# Shaping a nanobody to an Arenibacter NTF2 family protein

A binder at this site has to cover greasy side chains while satisfying the charged and polar groups beside them. The target is a nuclear transport factor 2 family protein from an unclassified Arenibacter, and the binder is a nanobody (VHH). All structures and binding effects here are inferred by computation rather than observed.

Target sequence: MKSRVDAFHMADTTLNSDGVVDLLWPEFIMLADGNYIAYDNVREGTKAFMASLESFDSEWKNVRIIPIGNNHAISSFIFTDSLVAKDGTISQSQGPNTFVWEKRDGIWKVIYGDVDHYPME

Starting nanobody: DVQLVESGGGLVQAGGSLRLSCAASGFTISDVYVYWGRQAPGKGREWVSGISARTDKPAYASSVKGRFTISRDNAKNTLYLQMNNLKPEDTALYYCVKLPGSGDRISRASFFSLYWGQGTQVTVSS

Modelled complex:
């Protein structure tokens, strides 16, 4: 399970949008900054977001993984994101992230996310 | 209400040119980040070119850099994509996209609530 959390972080920081999407079950829904976002919007939004970037640095602190029986787990952390867009724009944010993971046929993927982004500076 | 209406697509021979337009209403196009995307048959959506509202600096996907030019006409509230030296792999539905809100800040969260046009078809024959 920890290796799947690490895989998500690696996919983010290497701008691997397919790698991020492959970590989501098709039923995935995210509560992002107060809005529920369906899987299709997360998939397409992640692809467009990463395509617009030159670099994306993300630091995850206080990573916790809490098993809930054999087939579910919760991961949580505090992220600090720094990005440089292809147009030269620089942006930073931080906030909490919570994922709910489900194991199906031995494979762990995310079914639910809750994330808030707070601008820095 | 926010609306984005694309036009200028069509059938063109390889090596040809087209100019796409995206007429915006319900917001001022120079105040926000807007971009061109495309979706080829049987493929996912691809970010093609964007332009910063703050700096007017354009950015391009590597597959179109040097061939495509993004621009805005603020008086007409319209975004343009000039496409030169078109190739069969450029065949796609082309659409313009607005990030939410009134700012031009690129963030992960802003890409989850995009405003889409219906698109204009570009078909490049060999």
């Amino acid at each position: 399970m920890k290796s799947r959390v690490d895989a998500f972080h690696m996919a983010d920081t290497t701008l691997n949008s397919d790698g991020v999407v492959d970590l989501l079950w098709p039923e995935f829904i995210m509560l992002a900054d107060g809005n529920y976002i369906a899987y299709d919007n997360v998939r397409e939004g992640t692809k467009a977001f990463m395509a617009s970037l030159e670099s994306f640095d993300s630091e995850w602190k206080n990573v916790r993984i809490i098993p809930i029986g054999n087939n579910h787990a919760i991961s949580s952390f505090i992220f600090t994101d720094s990005l440089v867009a292809k147009d030269g724009t620089i942006s930073q944010s931080q906030g909490p992230n919570t994922f709910v993971w489900e194991k199906r046929d031995g494979i762990w993927k995310v079914i639910y996310g809750d994330v808030d982004h707070y601008p820095m500076e | 209400d926010v609306q984005l209406v694309e036009s200028g697509g069509g059938l063109v021979q390889a090596g040809g040119s087209l100019r796409l337009s995206c007429a915006a209403s319900g917001f001022t196009i120079s105040d926000v980040y807007v971009y061109w995307g495309r979706q080829a048959p049987g493929k996912g959506r691809e970010w093609v070119s964007g332009i910063s509202a703050r700096t007017d600096k354009p950015a391009y996907a590597s597959s179109v850099k040097g061939r495509f030019t993004i621009s805005r006409d603020n008086a007409k509230n319209t975004l343009y994509l000039q496409m030169n030296n078109l190739k069969p792999e450029d065949t796609a539905l082309y659409y313009c996209v607005k990030l939410p809100g009134s700012g031009d800040r690129i963030s992960r969260a802003s890409f989850f609530s995009l405003y889409w046009g219906q698109g204009t078809q570009v078909t490049v024959s060999s």

Numbering is sequential along each chain, with no antibody scheme. Each round mutates the parent sequence, the best nanobody so far.

## Round 1: R105Y and F111G

In CDR3, Arg105 grazes the target near Ser91, while Phe111 rests on the target helix at Gly45, Ala48 and Phe49. Predicted target engagement is reduced, and the parent stays. No reliable pose emerges. Glycine may leave the helix uncovered, but either mutation could be responsible.

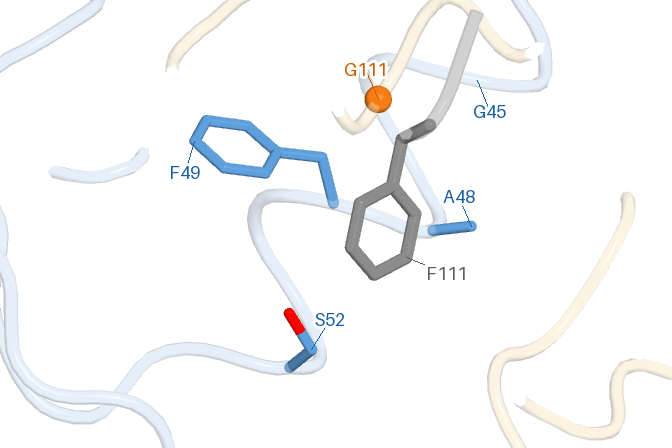
F111G beside target Gly45, Ala48, Phe49 and Ser52, with the old side chain gray, the new orange and target residues blue. Only one of the repeated predictions is pictured each time, with dashes for its possible hydrogen bonds; a bond that most other predictions lack is treated as absent in the text.

## Round 2: A59I

Ala59 in CDR2 lies against the target loop at Lys86 and Asp87. Under A59I, predicted binding is much worse, so alanine stays. The variant cannot be placed confidently; a branched side chain probably crowds this close approach.

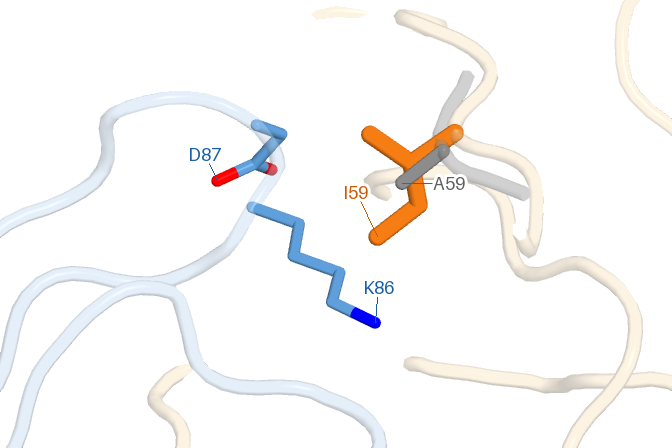
A59I beside target Lys86 and Asp87.

## Round 3: S52Y, R108V, A109S and F111V

Binder Ser52 touches target Asp87, Arg108 forms a salt bridge with target Asp12, Ala109 meets target His117, and Phe111 covers the helix. Together, the mutations appear to disfavor binding strongly in the model and are dropped. No dependable pose is found. Losing a charge pair and a ring could both matter.

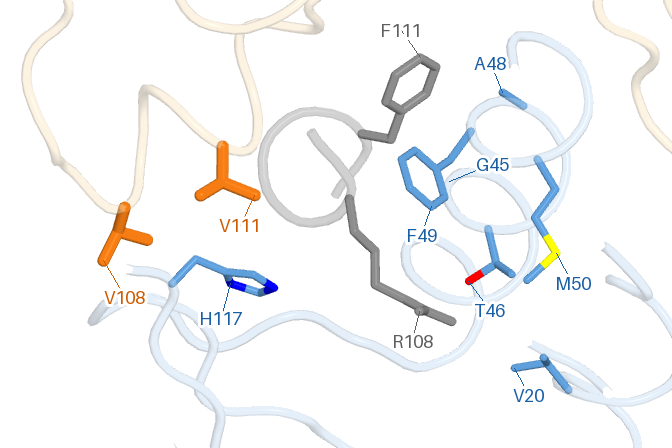
R108V and F111V, laid onto the parent's pose, near target Gly45, Ala48, Phe49 and His117.

## Round 4: S52R, P58T, R105T and F112W

Binder Ser52 touches target Asp87, Pro58 has no steady contact, and Arg105 skims the target. Phe112 sits against target Met30, Ile37 and Val42. In silico, this set should raise affinity, and it becomes the parent sequence.

Arg52 forms a salt bridge with target Asp87 and reaches Thr89, while both new threonines make only glancing contact. Trp112 keeps the old contacts, adds target Ala32 and Gly45, and hydrogen-bonds to Thr46. An indole offers a broad nonpolar face plus an NH donor, which plausibly suits this patch, though no mutation can be credited alone.

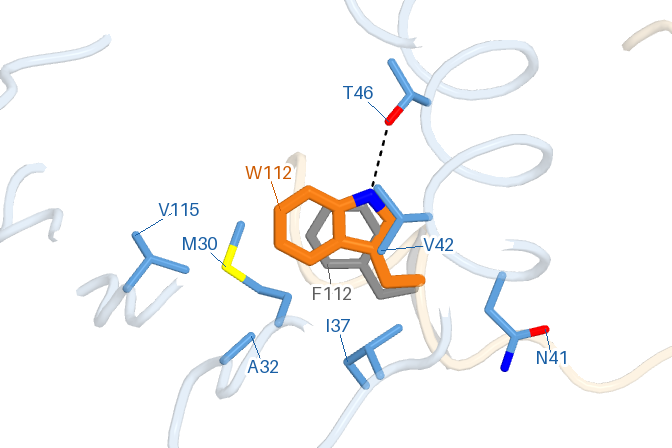
F112W among target Met30, Ala32, Ile37, Val42 and Thr46.

## Round 5: R108K and F111I

Arg108 pairs with target Asp12 and leans on Phe49 and Phe56; binder Phe111 lies on the helix. The variant's predicted hold is much weaker than the parent's, and it is discarded without a trustworthy pose. Lysine preserves the charge, so suspicion leans toward replacing a flat ring with isoleucine.

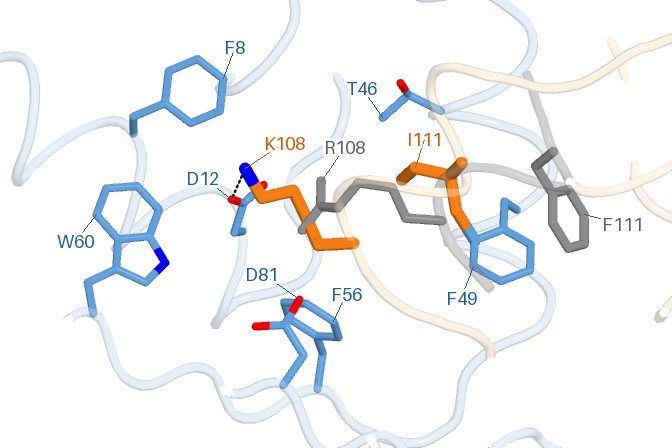
R108K and F111I near target Asp12, Phe49 and Phe56.

## Round 6: K57S and W112F

Lys57 in CDR2 contacts target Asp87, and Trp112 covers the patch around target Met30. Modelled engagement is greatly reduced, so the parent stands. The pose is uncertain, but the pair removes both a positive charge near an aspartate and the indole's donor.

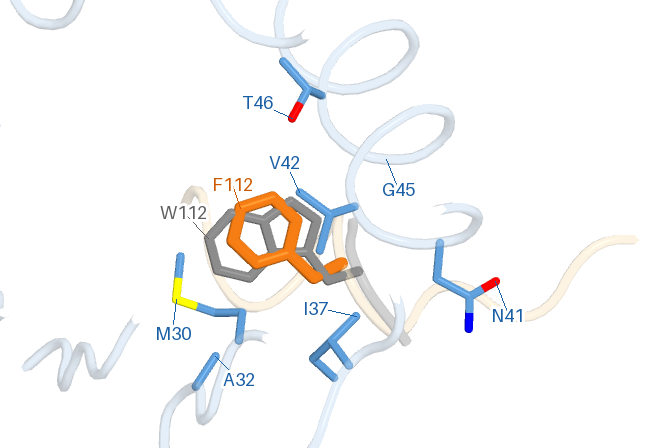
W112F near target Met30, Ile37, Val42 and Thr46.

## Round 7: R52G and W112F

Arg52 supplies the salt bridge to target Asp87, and Trp112 the hydrogen bond to target Thr46. Under these mutations, predicted binding is much worse, and neither is kept. Again no pose is convincing. W112F is shared with the previous round, which implicates it without isolating it.

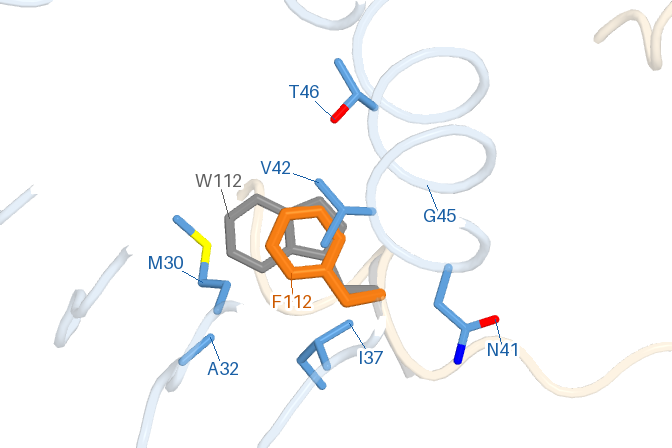
W112F beside target Ala32, Ile37, Gly45 and Thr46.

## Round 8: S107T

Ser107 in CDR3 only brushes target Phe49. Taken on its own, S107T appears to favor binding in the model, and it joins the parent sequence.

Thr107 rests against target His117, perhaps because its added methyl fills a small gap. Elsewhere, Arg52 gains a hydrogen bond to target Thr89, and Trp116 meets target Glu44 as Arg45 loses its backbone hydrogen bond there, so the benefit may not be purely local.

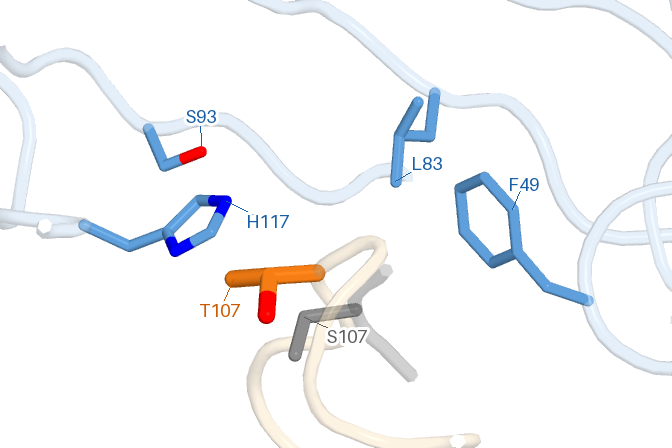
S107T near target Phe49 and His117.

## Round 9: R108K and L114A

Arg108 engages target Asp12, Phe49 and Phe56, while Leu114 in CDR3 grazes target Asn41. In silico, the pair should raise affinity, and both are carried forward.

Lys108 keeps the salt bridge and both aromatic contacts, and Ala114 has no steady partner. Hydrogen bonds from Arg52 to target Thr89 and from Ile106 to target Ser91 disappear, so the contacts do not explain the gain. Lysine's acceptance here points further toward F111I as the problem in round 5.

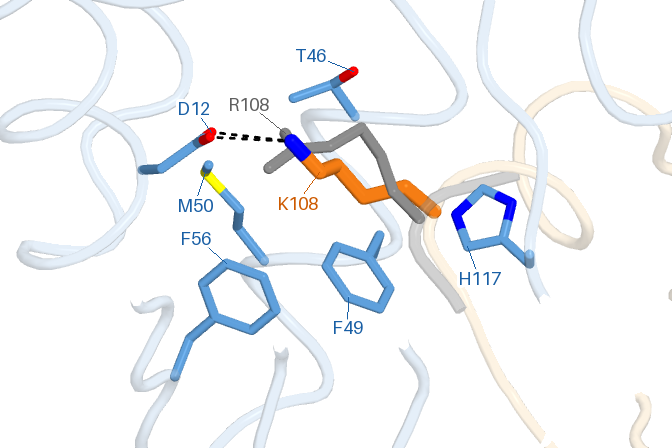
R108K near target Asp12, Phe49 and Phe56.

## Round 10: R52N

Arg52 lies against target Asp87 and Thr89, pairing its charge with the aspartate. With R52N, the predicted association is stronger, giving a new parent sequence.

Asn52 trades the salt bridge for hydrogen bonds to target Asp87, including its backbone, and to Thr89. Binder Ile106 also settles against Thr89 and regains its backbone hydrogen bond to target Ser91. A short amide that both donates and accepts seems to fit this loop better than a long cation.

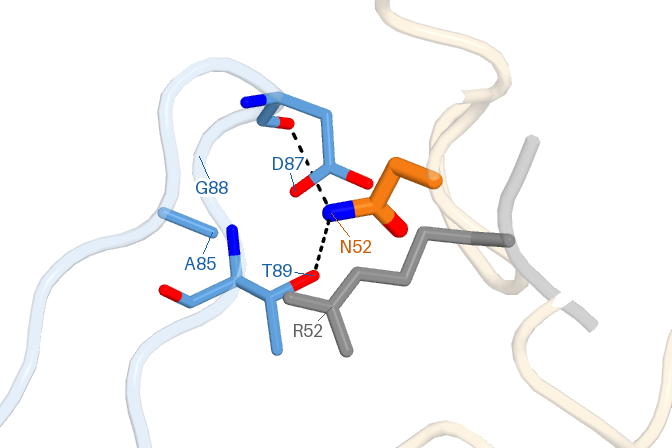
R52N beside target Asp87, Gly88 and Thr89.

## Round 11: N52S and K57T

Asn52 hydrogen-bonds to the target's Asp87 and Thr89, and Lys57 rests on the same aspartate. Predicted engagement is reduced, and the parent is retained. Thr57 finds the Asp87 backbone, but binder Ser52 hardly reaches the loop and Ile106 leaves Thr89. The new bond probably cannot repay these losses.

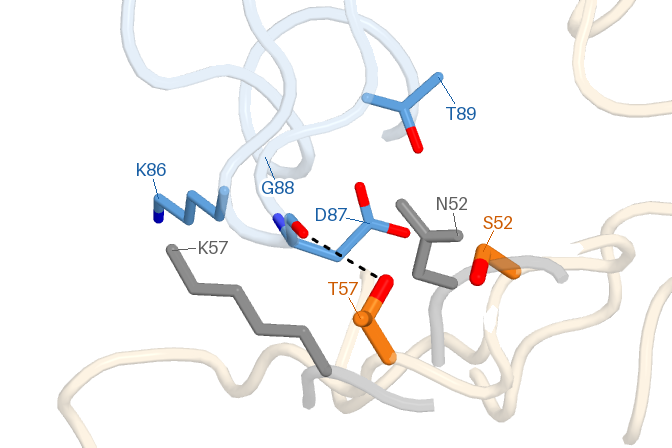
N52S and K57T beside target Lys86, Asp87 and Thr89.

## Round 12: F111Q

Phe111 spans the target helix across Gly45, Ala48, Phe49 and Ser52. Under F111Q, predicted binding is much worse, so phenylalanine stays.

Gln111 keeps only Phe49, and the nanobody shifts. Binder Tyr33 picks up contacts, but Asn52 and Ile106 lose their interactions with target Thr89. The ring likely sets the whole pose by lying over small helix residues, a job a flexible polar chain does poorly.

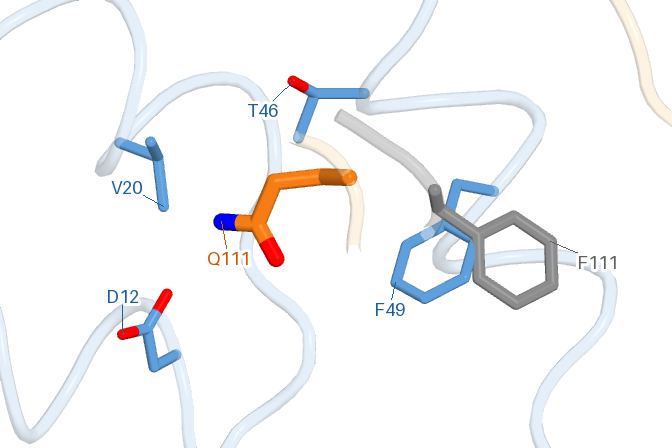
F111Q near target Thr46 and Phe49, with the old binder laid onto the new pose.

## Round 13: Y33F

Tyr33 in CDR1 lightly touches target Ser52 and Asp87. On its own, Y33F appears binding-neutral in the model and is not adopted. Phe33 leans on target Thr89, and the tyrosine hydroxyl seems dispensable.

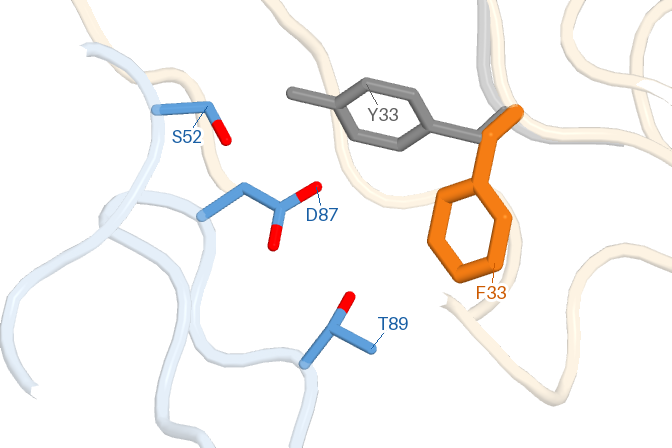
Y33F near target Ser52, Asp87 and Thr89.

## Round 14: W112Y

Trp112 covers target Met30, Ala32, Ile37, Val42 and Gly45 and hydrogen-bonds to Thr46. In silico, W112Y should lower affinity, so tryptophan remains. Tyr112 loses the Ala32 contact and the Thr46 bond. This suggests that the indole's breadth and donor position matter, consistent with both W112F variants.

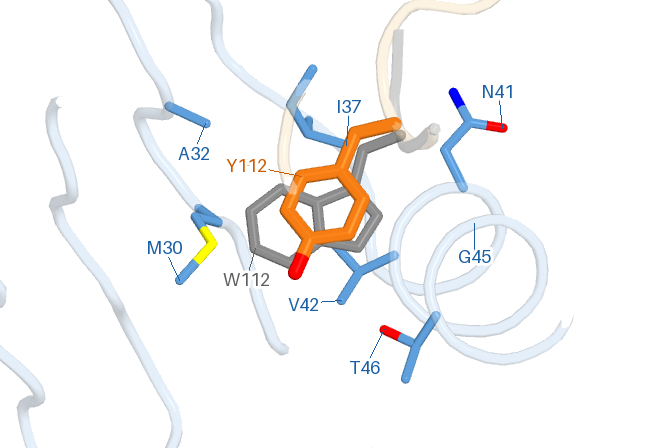
W112Y among target Met30, Ala32, Ile37, Val42 and Thr46.

## Round 15: T55V and F111W

Thr55 in CDR2 skims target Asp87, and Phe111 covers the helix. The variant's predicted hold is weaker, leaving the parent unchanged. Val55 has no steady contact, while Trp111 keeps target Gly45, Ala48 and Phe49 but misses Ser52. The larger ring may fit less well, although T55V could contribute.

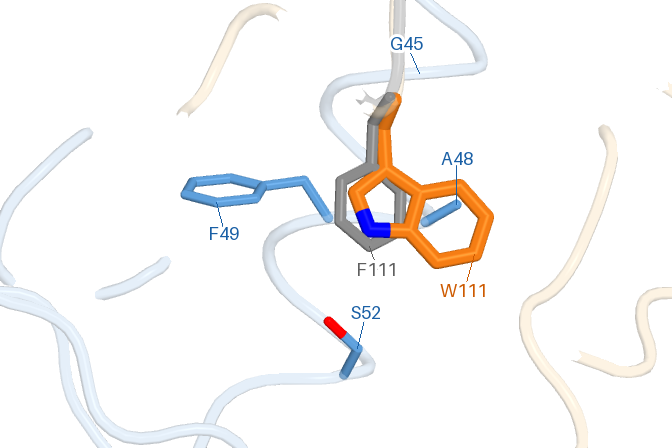
F111W beside target Gly45, Ala48, Phe49 and Ser52.

## The final design

The best design is the one from round 10, carrying S52N, P58T, R105T, S107T, R108K, F112W and L114A. It has a confidently modelled interface and is predicted to bind far better than the starting nanobody.

Final nanobody: DVQLVESGGGLVQAGGSLRLSCAASGFTISDVYVYWGRQAPGKGREWVSGINARTDKTAYASSVKGRFTISRDNAKNTLYLQMNNLKPEDTALYYCVKLPGSGDTITKASFWSAYWGQGTQVTVSS

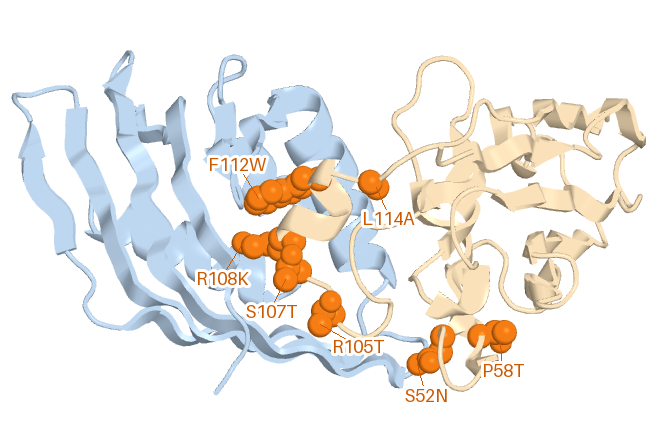
The final complex, with the target pale blue, the binder pale orange and side chains changed from the start as orange spheres.

## What this target wants

The predictions favor distinct aromatics in CDR3: Phe111 across the target helix from Gly45 to Ser52, and Trp112 on the Met30, Ile37 and Val42 patch, bonded to Thr46. Nearby, they favor Thr107 against target His117 and a positive side chain at binder position 108 for target Asp12.

At the target's Asp87 loop, they favor compact hydrogen bonding from Asn52 and a small Ala59, with Lys57 retained alongside. Binder Tyr35, Arg45 and Trp47 support the helix contact and Ile106 meets target Ser91, though none of these was varied.

The predictions argue against bulk at binder position 59, smaller rings at 112 and replacing Phe111. Every variant lacking that phenylalanine fares worse in the model, although only glutamine was tried alone.